The target is putative 60S ribosomal protein L31 from Oxymonadida, or possibly one domain of it: MVKGTAQPKKKIQRRDKGPKAIELTIHLHKALHDTQFKKRANRAIKTIRGRAKKLLRTRDVRIDPQVNGYVWKNGIRNVPNRIRVRFERKINDKEDAKDKYFVEVKFLDVKSFHNLKSKRAEVSSK

The starting design is an 84-residue minibinder: SILKDMHLEAEFEANNVLNELTNMLEDREEAIESGSATAKSLARFARQEKEYKARLKILYPRVKILEALVNPEEAMEEEEELNQ

Computed backbone of the complex, before any changes:
Amino acid sequence: MVKGTAQPKKKIQRRDKGPKAIELTIHLHKALHDTQFKKRANRAIKTIRGRAKKLLRTRDVRIDPQVNGYVWKNGIRNVPNRIRVRFERKINDKEDAKDKYFVEVKFLDVKSFHNLKSKRAEVSSK
Amino acid sequence: SILKDMHLEAEFEANNVLNELTNMLEDREEAIESGSATAKSLARFARQEKEYKARLKILYPRVKILEALVNPEEAMEEEEELNQ
């Protein structure tokens, strides 16, 4: 009697796919050094959006209102030097969506930028 | 994809070095303003600044090359944005 039960099974889906989160510090003054004072806050938001697009490979970037609040907190000209953010890539729930993923940009309120490294993070369950 | 992972890790490394440089520059300025800076500490800050900048000179081109290899579409968008 023959038992053909030796069936190899391999999971090879270890590629950069699916939900992903990163935490990083964005250096706004470096990005703004050629920017007119009256345009700095808007350019800072655009810089944050561009970083999310480049790092997480989607054009659908949704910026949390708290990020705007931090960037504009001292007016259009006095953009903070750095901002700590979390980029969370999530599956777009529209089946025919042009982008398979979207990215939420969340604000991380930190007391100091010392000992903060840019890193991969666990994806929020919510 | 190996290239996407290499790009992300290169971004993290460059970003972390820039953050350490920025931290050090802010610490130096605080020490000068408070009057606690010494010739010895200022020399250490200067050596650290030179080291961080030398590392970034290597890291930034690596990030830029990897970014272009991984996302040529985004490079075209960046050009379009600059034309506005």

The site is rich in positive charge. The binder's first helix runs from target Arg120, past Ile22 and the loop spanning Phe113 to Lys119, to His27 and Arg82 on the target's strands. Its second helix meets target Lys30, Lys54 and Arg57. All structures here, and all judgments of whether binding rises, falls or holds, are computed rather than measured. Each variant is built on and compared with the best design so far, and its swaps are kept only if it improves on that design.

The first variant combines S1H, D27E and E81R. Binder Ser1 grazes target Arg15 and Asp16, binder Asp27 hydrogen-bonds to target His114, and binder Glu81 has no lasting partner. The predicted interaction loses strength. The new histidine remains peripheral and the arginine unengaged, while Glu27 loses the His114 bond, perhaps because its extra length misplaces the carboxylate.

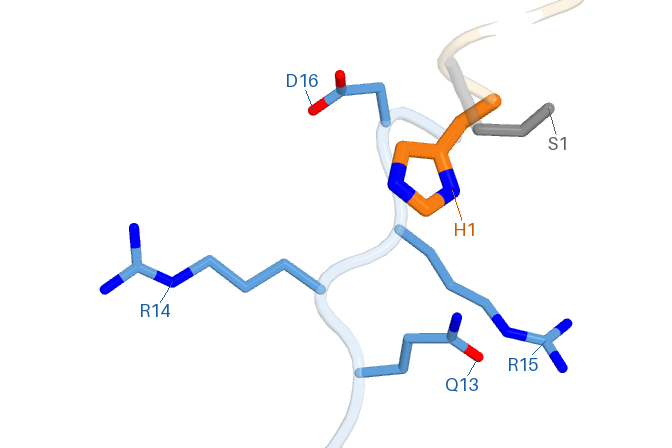
S1H near target Arg14, Arg15 and Asp16, with the old side chain gray, the new one orange and target residues blue. Throughout, dashed lines are the polar contacts of just the one model drawn; the text goes by what most predictions agree on, which may be fewer bonds.

E11R and E74S replace binder glutamates that form salt bridges with target Arg51 and Arg57, respectively. The pair is predicted to reduce affinity sharply, and no reliable binding pose emerges. Removing acids and adding a positive charge probably suits this basic surface poorly.

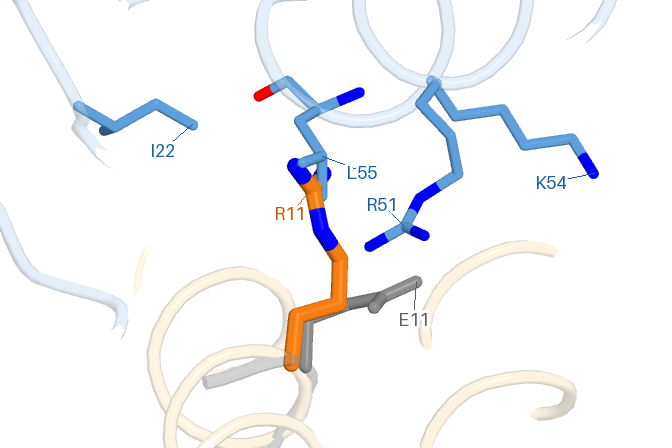
E11R laid onto the earlier pose, near target Arg51, Lys54 and Leu55.

Next come V70A and E81K. Binder Val70 rests against target Arg57, while binder Glu81 is free. Put simply, the binder is expected to stick about as before, so neither swap is kept. Ala70 only brushes Arg57 and Lys81 finds no partner, suggesting that the valine's contact matters little.

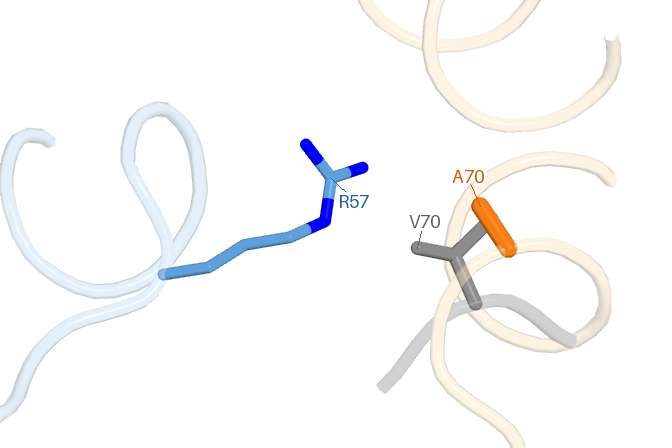
V70A beside target Arg57.

E26Y, E77A and E81I remove more acids. Of these binder residues, only Glu26 engages the target, bonding to Asn81 and pairing with Arg82. The calculations indicate that the swaps strongly disfavor complex formation, leaving the pose uncertain. Tyrosine cannot form the salt bridge, and the reduced negative charge may also count.

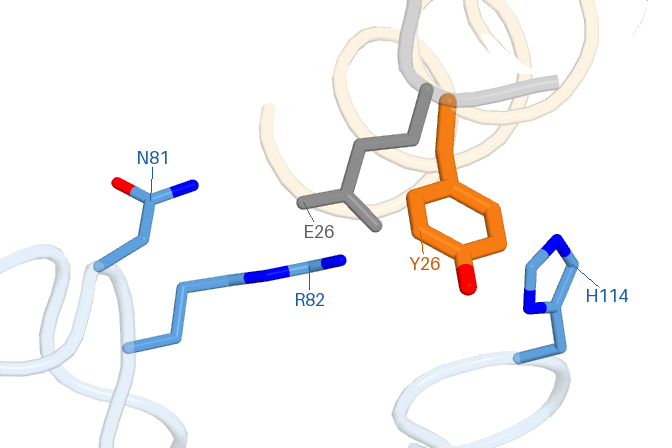
E26Y laid onto the earlier pose, near target Asn81, Arg82 and His114.

E11R returns with L18I and D27N. Binder Glu11 pairs with target Arg51, binder Leu18 lies against target His27 and Lys30, and binder Asp27 bonds to target His114. The modelled interaction loses much of its strength and has no dependable pose. The recurring charge reversal is a suspect, though it has not been tested alone.

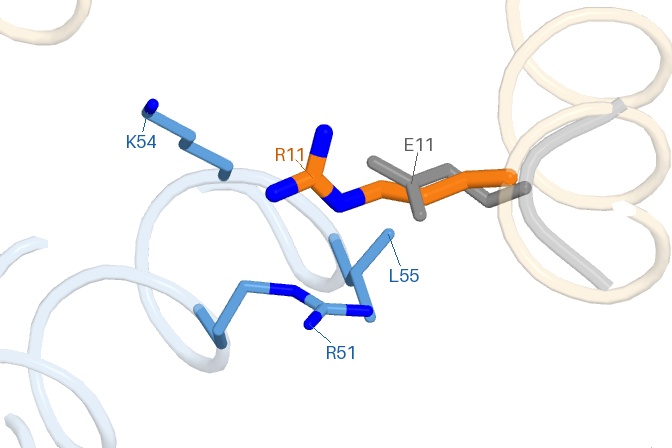
E11R laid onto the earlier pose, beside target Arg51, Lys54 and Leu55.

Another variant combines H7F, F12A and E74I. Binder His7 skims target Lys54, Leu55 and Arg57; binder Phe12 covers target Ile22, Ser118 and Lys119; and binder Glu74 pairs with Arg57. Predicted affinity drops steeply. Phe7 reaches Leu55, but Ala12 gives up most of the packing, and the salt bridges from binder positions 9 and 74 disappear. These losses probably outweigh the new contacts.

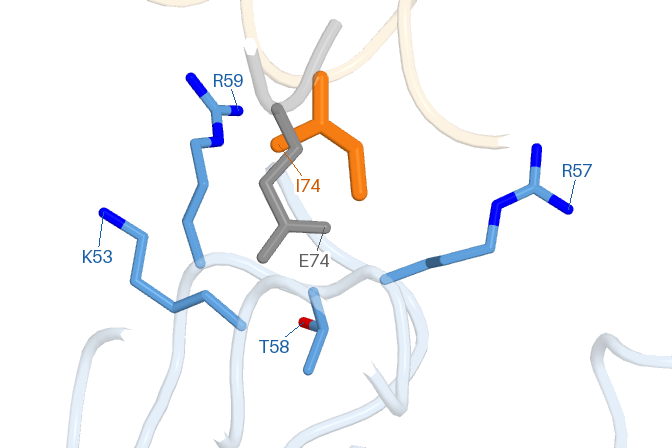
E74I with the old binder laid onto the new pose, near target Lys53, Arg57 and Arg59.

F12L and V70A alter binder Phe12, over target Ile22, Ser118 and Lys119, and binder Val70, against target Arg57. The binder is predicted to stick more tightly, and both swaps are carried forward. Leu12 retains Ser118 and Lys119, binder Leu8 picks up Ile22, and binder Tyr60 now hydrogen-bonds to target Lys30. Since V70A appeared in a neutral variant, F12L is the likelier contributor: leucine may fit more easily than a ring while filling space that alanine leaves empty.

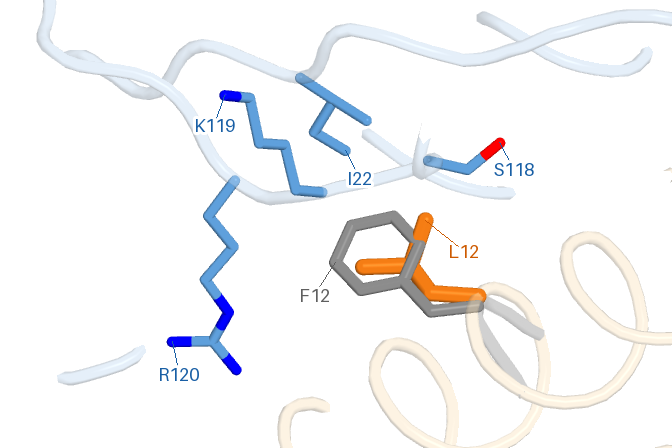
F12L among target Ile22, Ser118, Lys119 and Arg120.

E11D and N16S shorten binder Glu11, which meets target Arg51 and Leu55, and binder Asn16, which lies along target Lys117 and bonds to the Ser118 backbone. The calculations disfavor this complex. Asp11 keeps its partners and Ser16 keeps the hydrogen bond, though with less packing. Elsewhere, binder Asp5 gains target Lys20 but nears the like-charged Asp16. These mixed changes offer no clear cause.

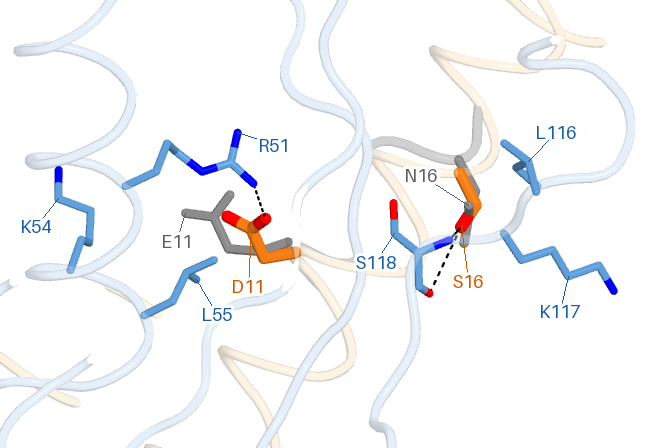
E11D and N16S with target Arg51, Lys54, Leu55 and Leu116 to Ser118.

K4M, E9W and N19E follow. Binder Lys4 pairs with target Asp16 while sitting near Arg57, binder Glu9 pairs with target Arg120, and binder Asn19 contacts target Thr25 and Arg82. The predicted interaction weakens. Glu19 makes a salt bridge to Arg82 and a bond to target His27, but Met4 cannot pair with Asp16 and Trp9 loses touch with the target. The new bonds apparently fail to compensate.

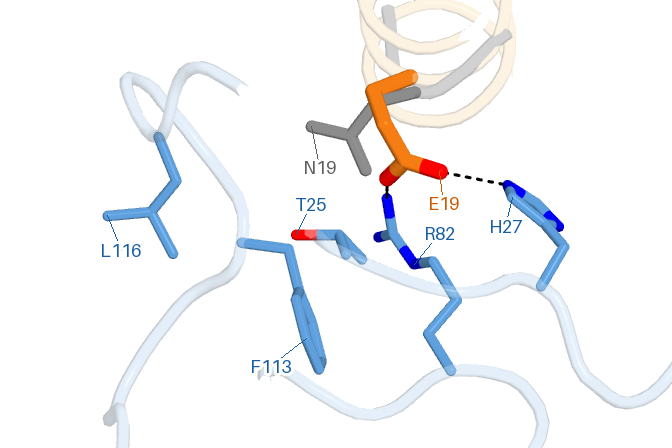
N19E near target Thr25, His27, Arg82, Phe113 and Leu116.

H7R, L8Y and E9D change neighboring binder residues: His7 bonds to target Arg57, Leu8 touches target Ile22 and Arg120, and Glu9 pairs with Arg120. Together they greatly reduce computed affinity. Asp9 retains its salt bridge, but Arg7 shifts to the backbone of target Lys54, Tyr8 trades Ile22 for Leu55, and binder Asp5 loses Arg120. Added bulk and positive charge may unsettle this end of the helix.

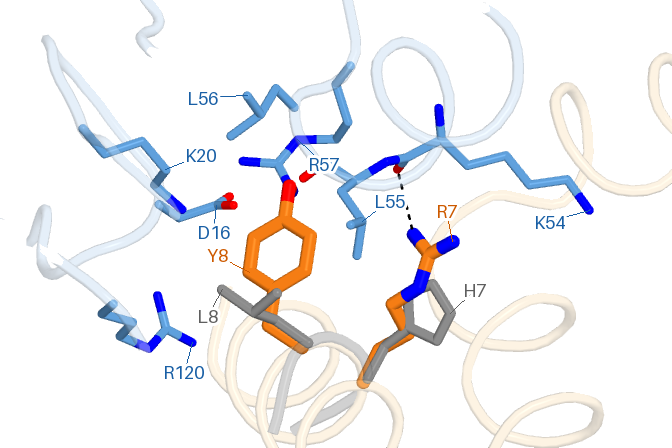
L8Y and H7R near target Lys54, Leu55, Arg57 and Arg120.

S1A, D5K and E9Q replace the peripheral binder Ser1 and the binder acids Asp5 and Glu9, both paired with target Arg120. The binder is expected to stick far less tightly. Ala1 settles against target Arg15, but Lys5 and Gln9 have no stable partners. Losing the acids around Arg120 is the probable cost.

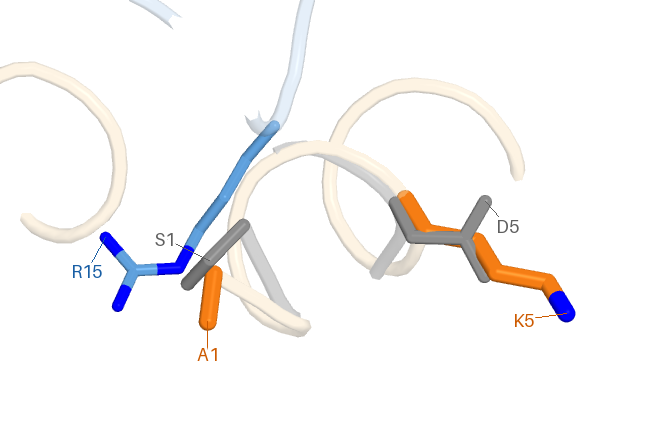
S1A and D5K with the old binder laid onto the new pose, near target Arg15.

L18V and E26D trim binder Leu18, against target His27, and binder Glu26, which holds target Asn81 and Arg82. The calculations indicate less favorable complex formation. His27 and Arg82 remain engaged, but the Asn81 bond goes, as does the bond from binder Tyr60 to target Lys30. The shorter side chains may reach their partners less well.

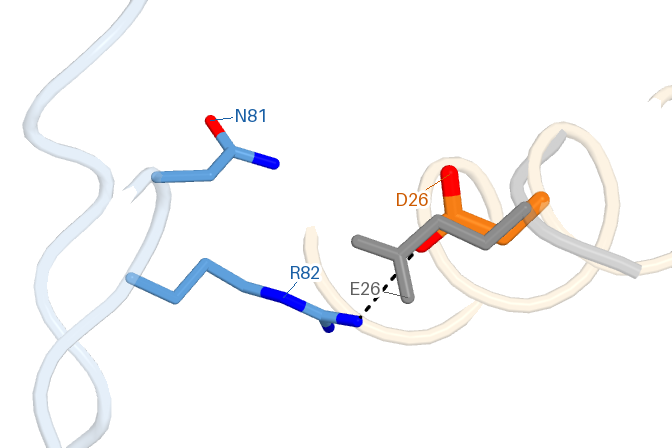
E26D beside target Asn81 and Arg82.

N16S now accompanies N23Q. Binder Asn16 bonds to the backbone of target Ser118, while binder Asn23 links target Arg82 with the Phe113 backbone and touches His114. The modelled interaction loses a great deal of strength. Ser16 retains its bond, but Gln23 exchanges both links for a bond to His114. Asparagine's shorter reach may be what lets it join strand and loop.

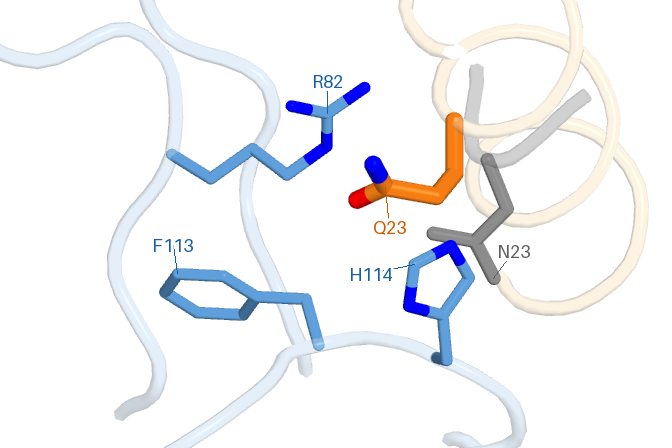
N23Q with target Arg82, Phe113 and His114.

L8Q, N19V and A70W come next. Binder Leu8 touches target Ile22 and Arg120, binder Asn19 bonds to target Arg82, and binder Ala70 grazes target Arg57. The combination is predicted to lower affinity severely, with no trustworthy pose. A polar group on a hydrophobic patch, a lost hydrogen-bonding amide and a bulky ring could each contribute.

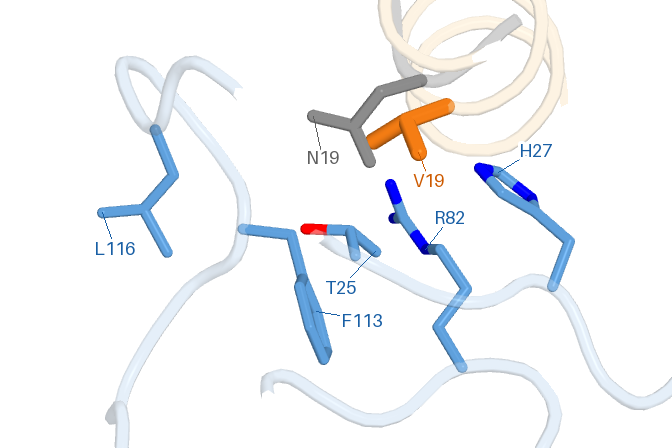
N19V laid onto the earlier pose, near target Thr25, His27 and Arg82.

The following variant joins E9D, N16S and P72I. Binder Glu9 pairs with target Arg120, binder Asn16 lies along target Lys117 and Ser118, and binder Pro72 has no lasting target contact. The binder is predicted to stick more tightly, and all three swaps are kept. Asp9 and Ser16 preserve their polar bonds, while binder Asp5, Leu12 and Asn15 gain target Lys20, Ile22 and Leu24, respectively. Ile72 remains unengaged. Replacing proline might steady the helix, but no swap can take sole credit.

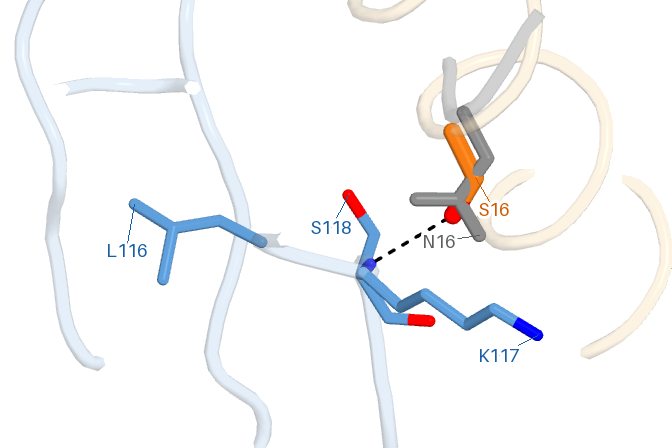
N16S beside target Leu116, Lys117 and Ser118.

E11R, E26D and D27N alter binder Glu11, now paired with both target Arg51 and Lys54, binder Glu26, paired with target Arg82, and binder Asp27, bonded to target His114. The calculations strongly disfavor the complex. Asp26 keeps its salt bridge, but Asn27 scarcely meets His114, and Arg11 sits near the like-charged Lys54. Repulsion there would fit every E11R variant so far.

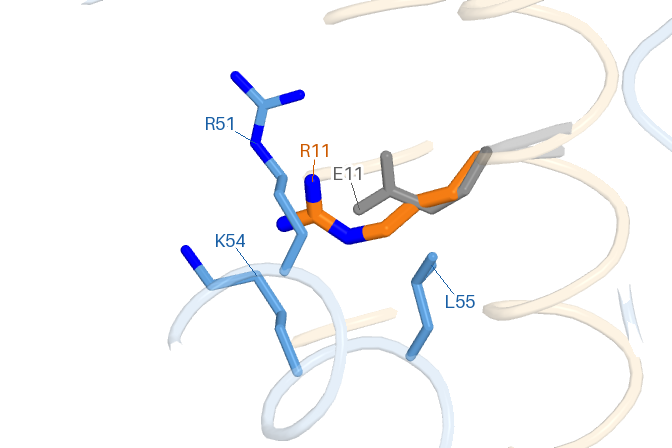
E11R with target Arg51, Lys54 and Leu55.

H7F, L18Q and E26A replace binder His7, Leu18 and Glu26, which contact target Arg57, His27 and Arg82, respectively. The predicted interaction is far weaker, and the pose is unresolved. Phenylalanine and alanine cannot supply the former hydrogen bond and salt bridge, which may explain the loss.

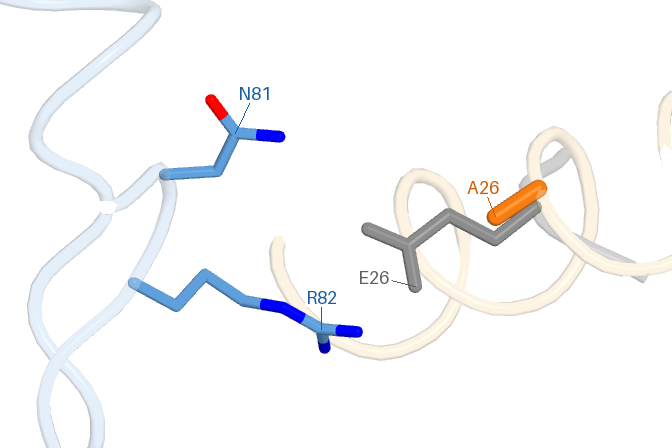
E26A laid onto the earlier pose, near target Asn81 and Arg82.

D5N, D9I and E67A neutralize binder Asp5, paired with target Lys20 and Arg120, binder Asp9, also paired with Arg120, and binder Glu67, at the edge of target Lys54 and Arg57. Computed affinity falls sharply, and no convincing pose is found. Once again, Arg120 would be left without its acidic partners.

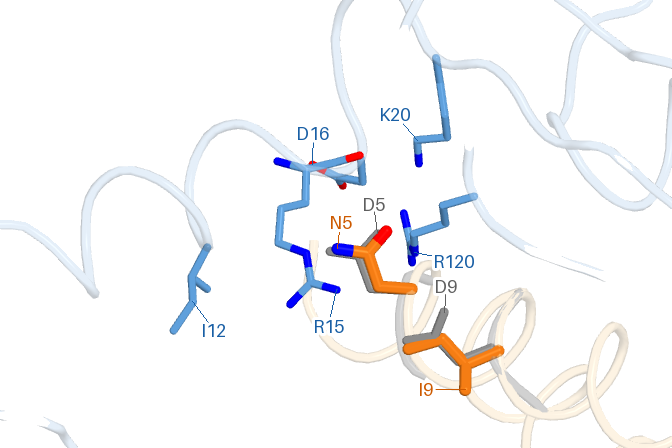
D5N and D9I laid onto the earlier pose, near target Asp16, Lys20 and Arg120.

K4A, E11D and N71D change binder Lys4, against target Asp16 and Arg57, binder Glu11, against target Arg51, Lys54 and Leu55, and binder Asn71, bonded to Arg57. The binder is expected to stick more tightly, and all three swaps are kept. Ala4 withdraws from the target, Asp11 retains Arg51 and Leu55, and Asp71 forms salt bridges with Lys54 and Arg57. Since E11D also appeared in a weaker variant, better charge matching at positions 4 and 71 is the more plausible explanation.

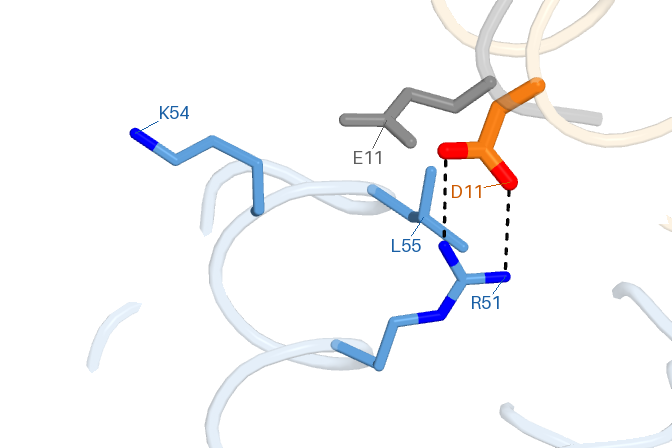
E11D beside target Arg51, Lys54 and Leu55.

This variant is the best overall, with a confidently modelled interface and far stronger predicted binding than the start. It carries K4A, E9D, E11D, F12L, N16S, V70A, N71D and P72I.

Its sequence is: SILADMHLDADLEANSVLNELTNMLEDREEAIESGSATAKSLARFARQEKEYKARLKILYPRVKILEALADIEEAMEEEEELNQ

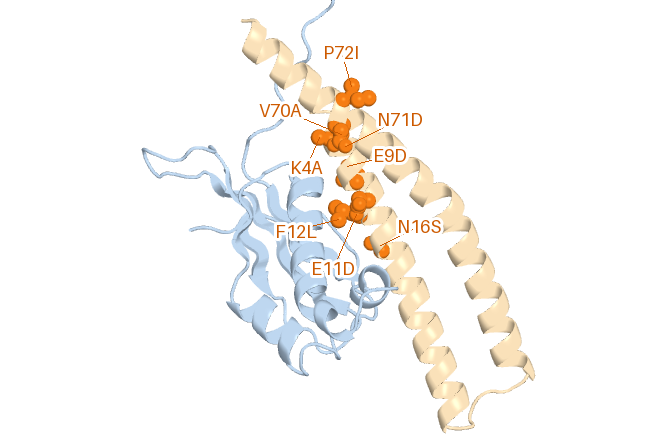
The final complex, with the target pale blue, the binder pale orange and side chains that differ from the start as orange spheres.

For this target, the predictions favor acids facing its basic residues: binder positions 5 and 9 at Arg120, 11 at Arg51, 26 at Arg82, and 71 and 74 around Lys54 and Arg57. They favor leucines at binder positions 8 and 12 over target Ile22, and at 18 against His27. Compact polar side chains suit the target's strands and adjoining loop, with binder Asn15, Ser16, Asn19 and Asn23 bonding to backbone groups and binder Asp27 holding target His114.

Because the swaps came in groups, these preferences are inferences. The predictions argue against reversing or neutralizing the paired acids, adding bulk at binder positions 7 and 8, shrinking position 12 to alanine, and lengthening the side chains at 23 and 27.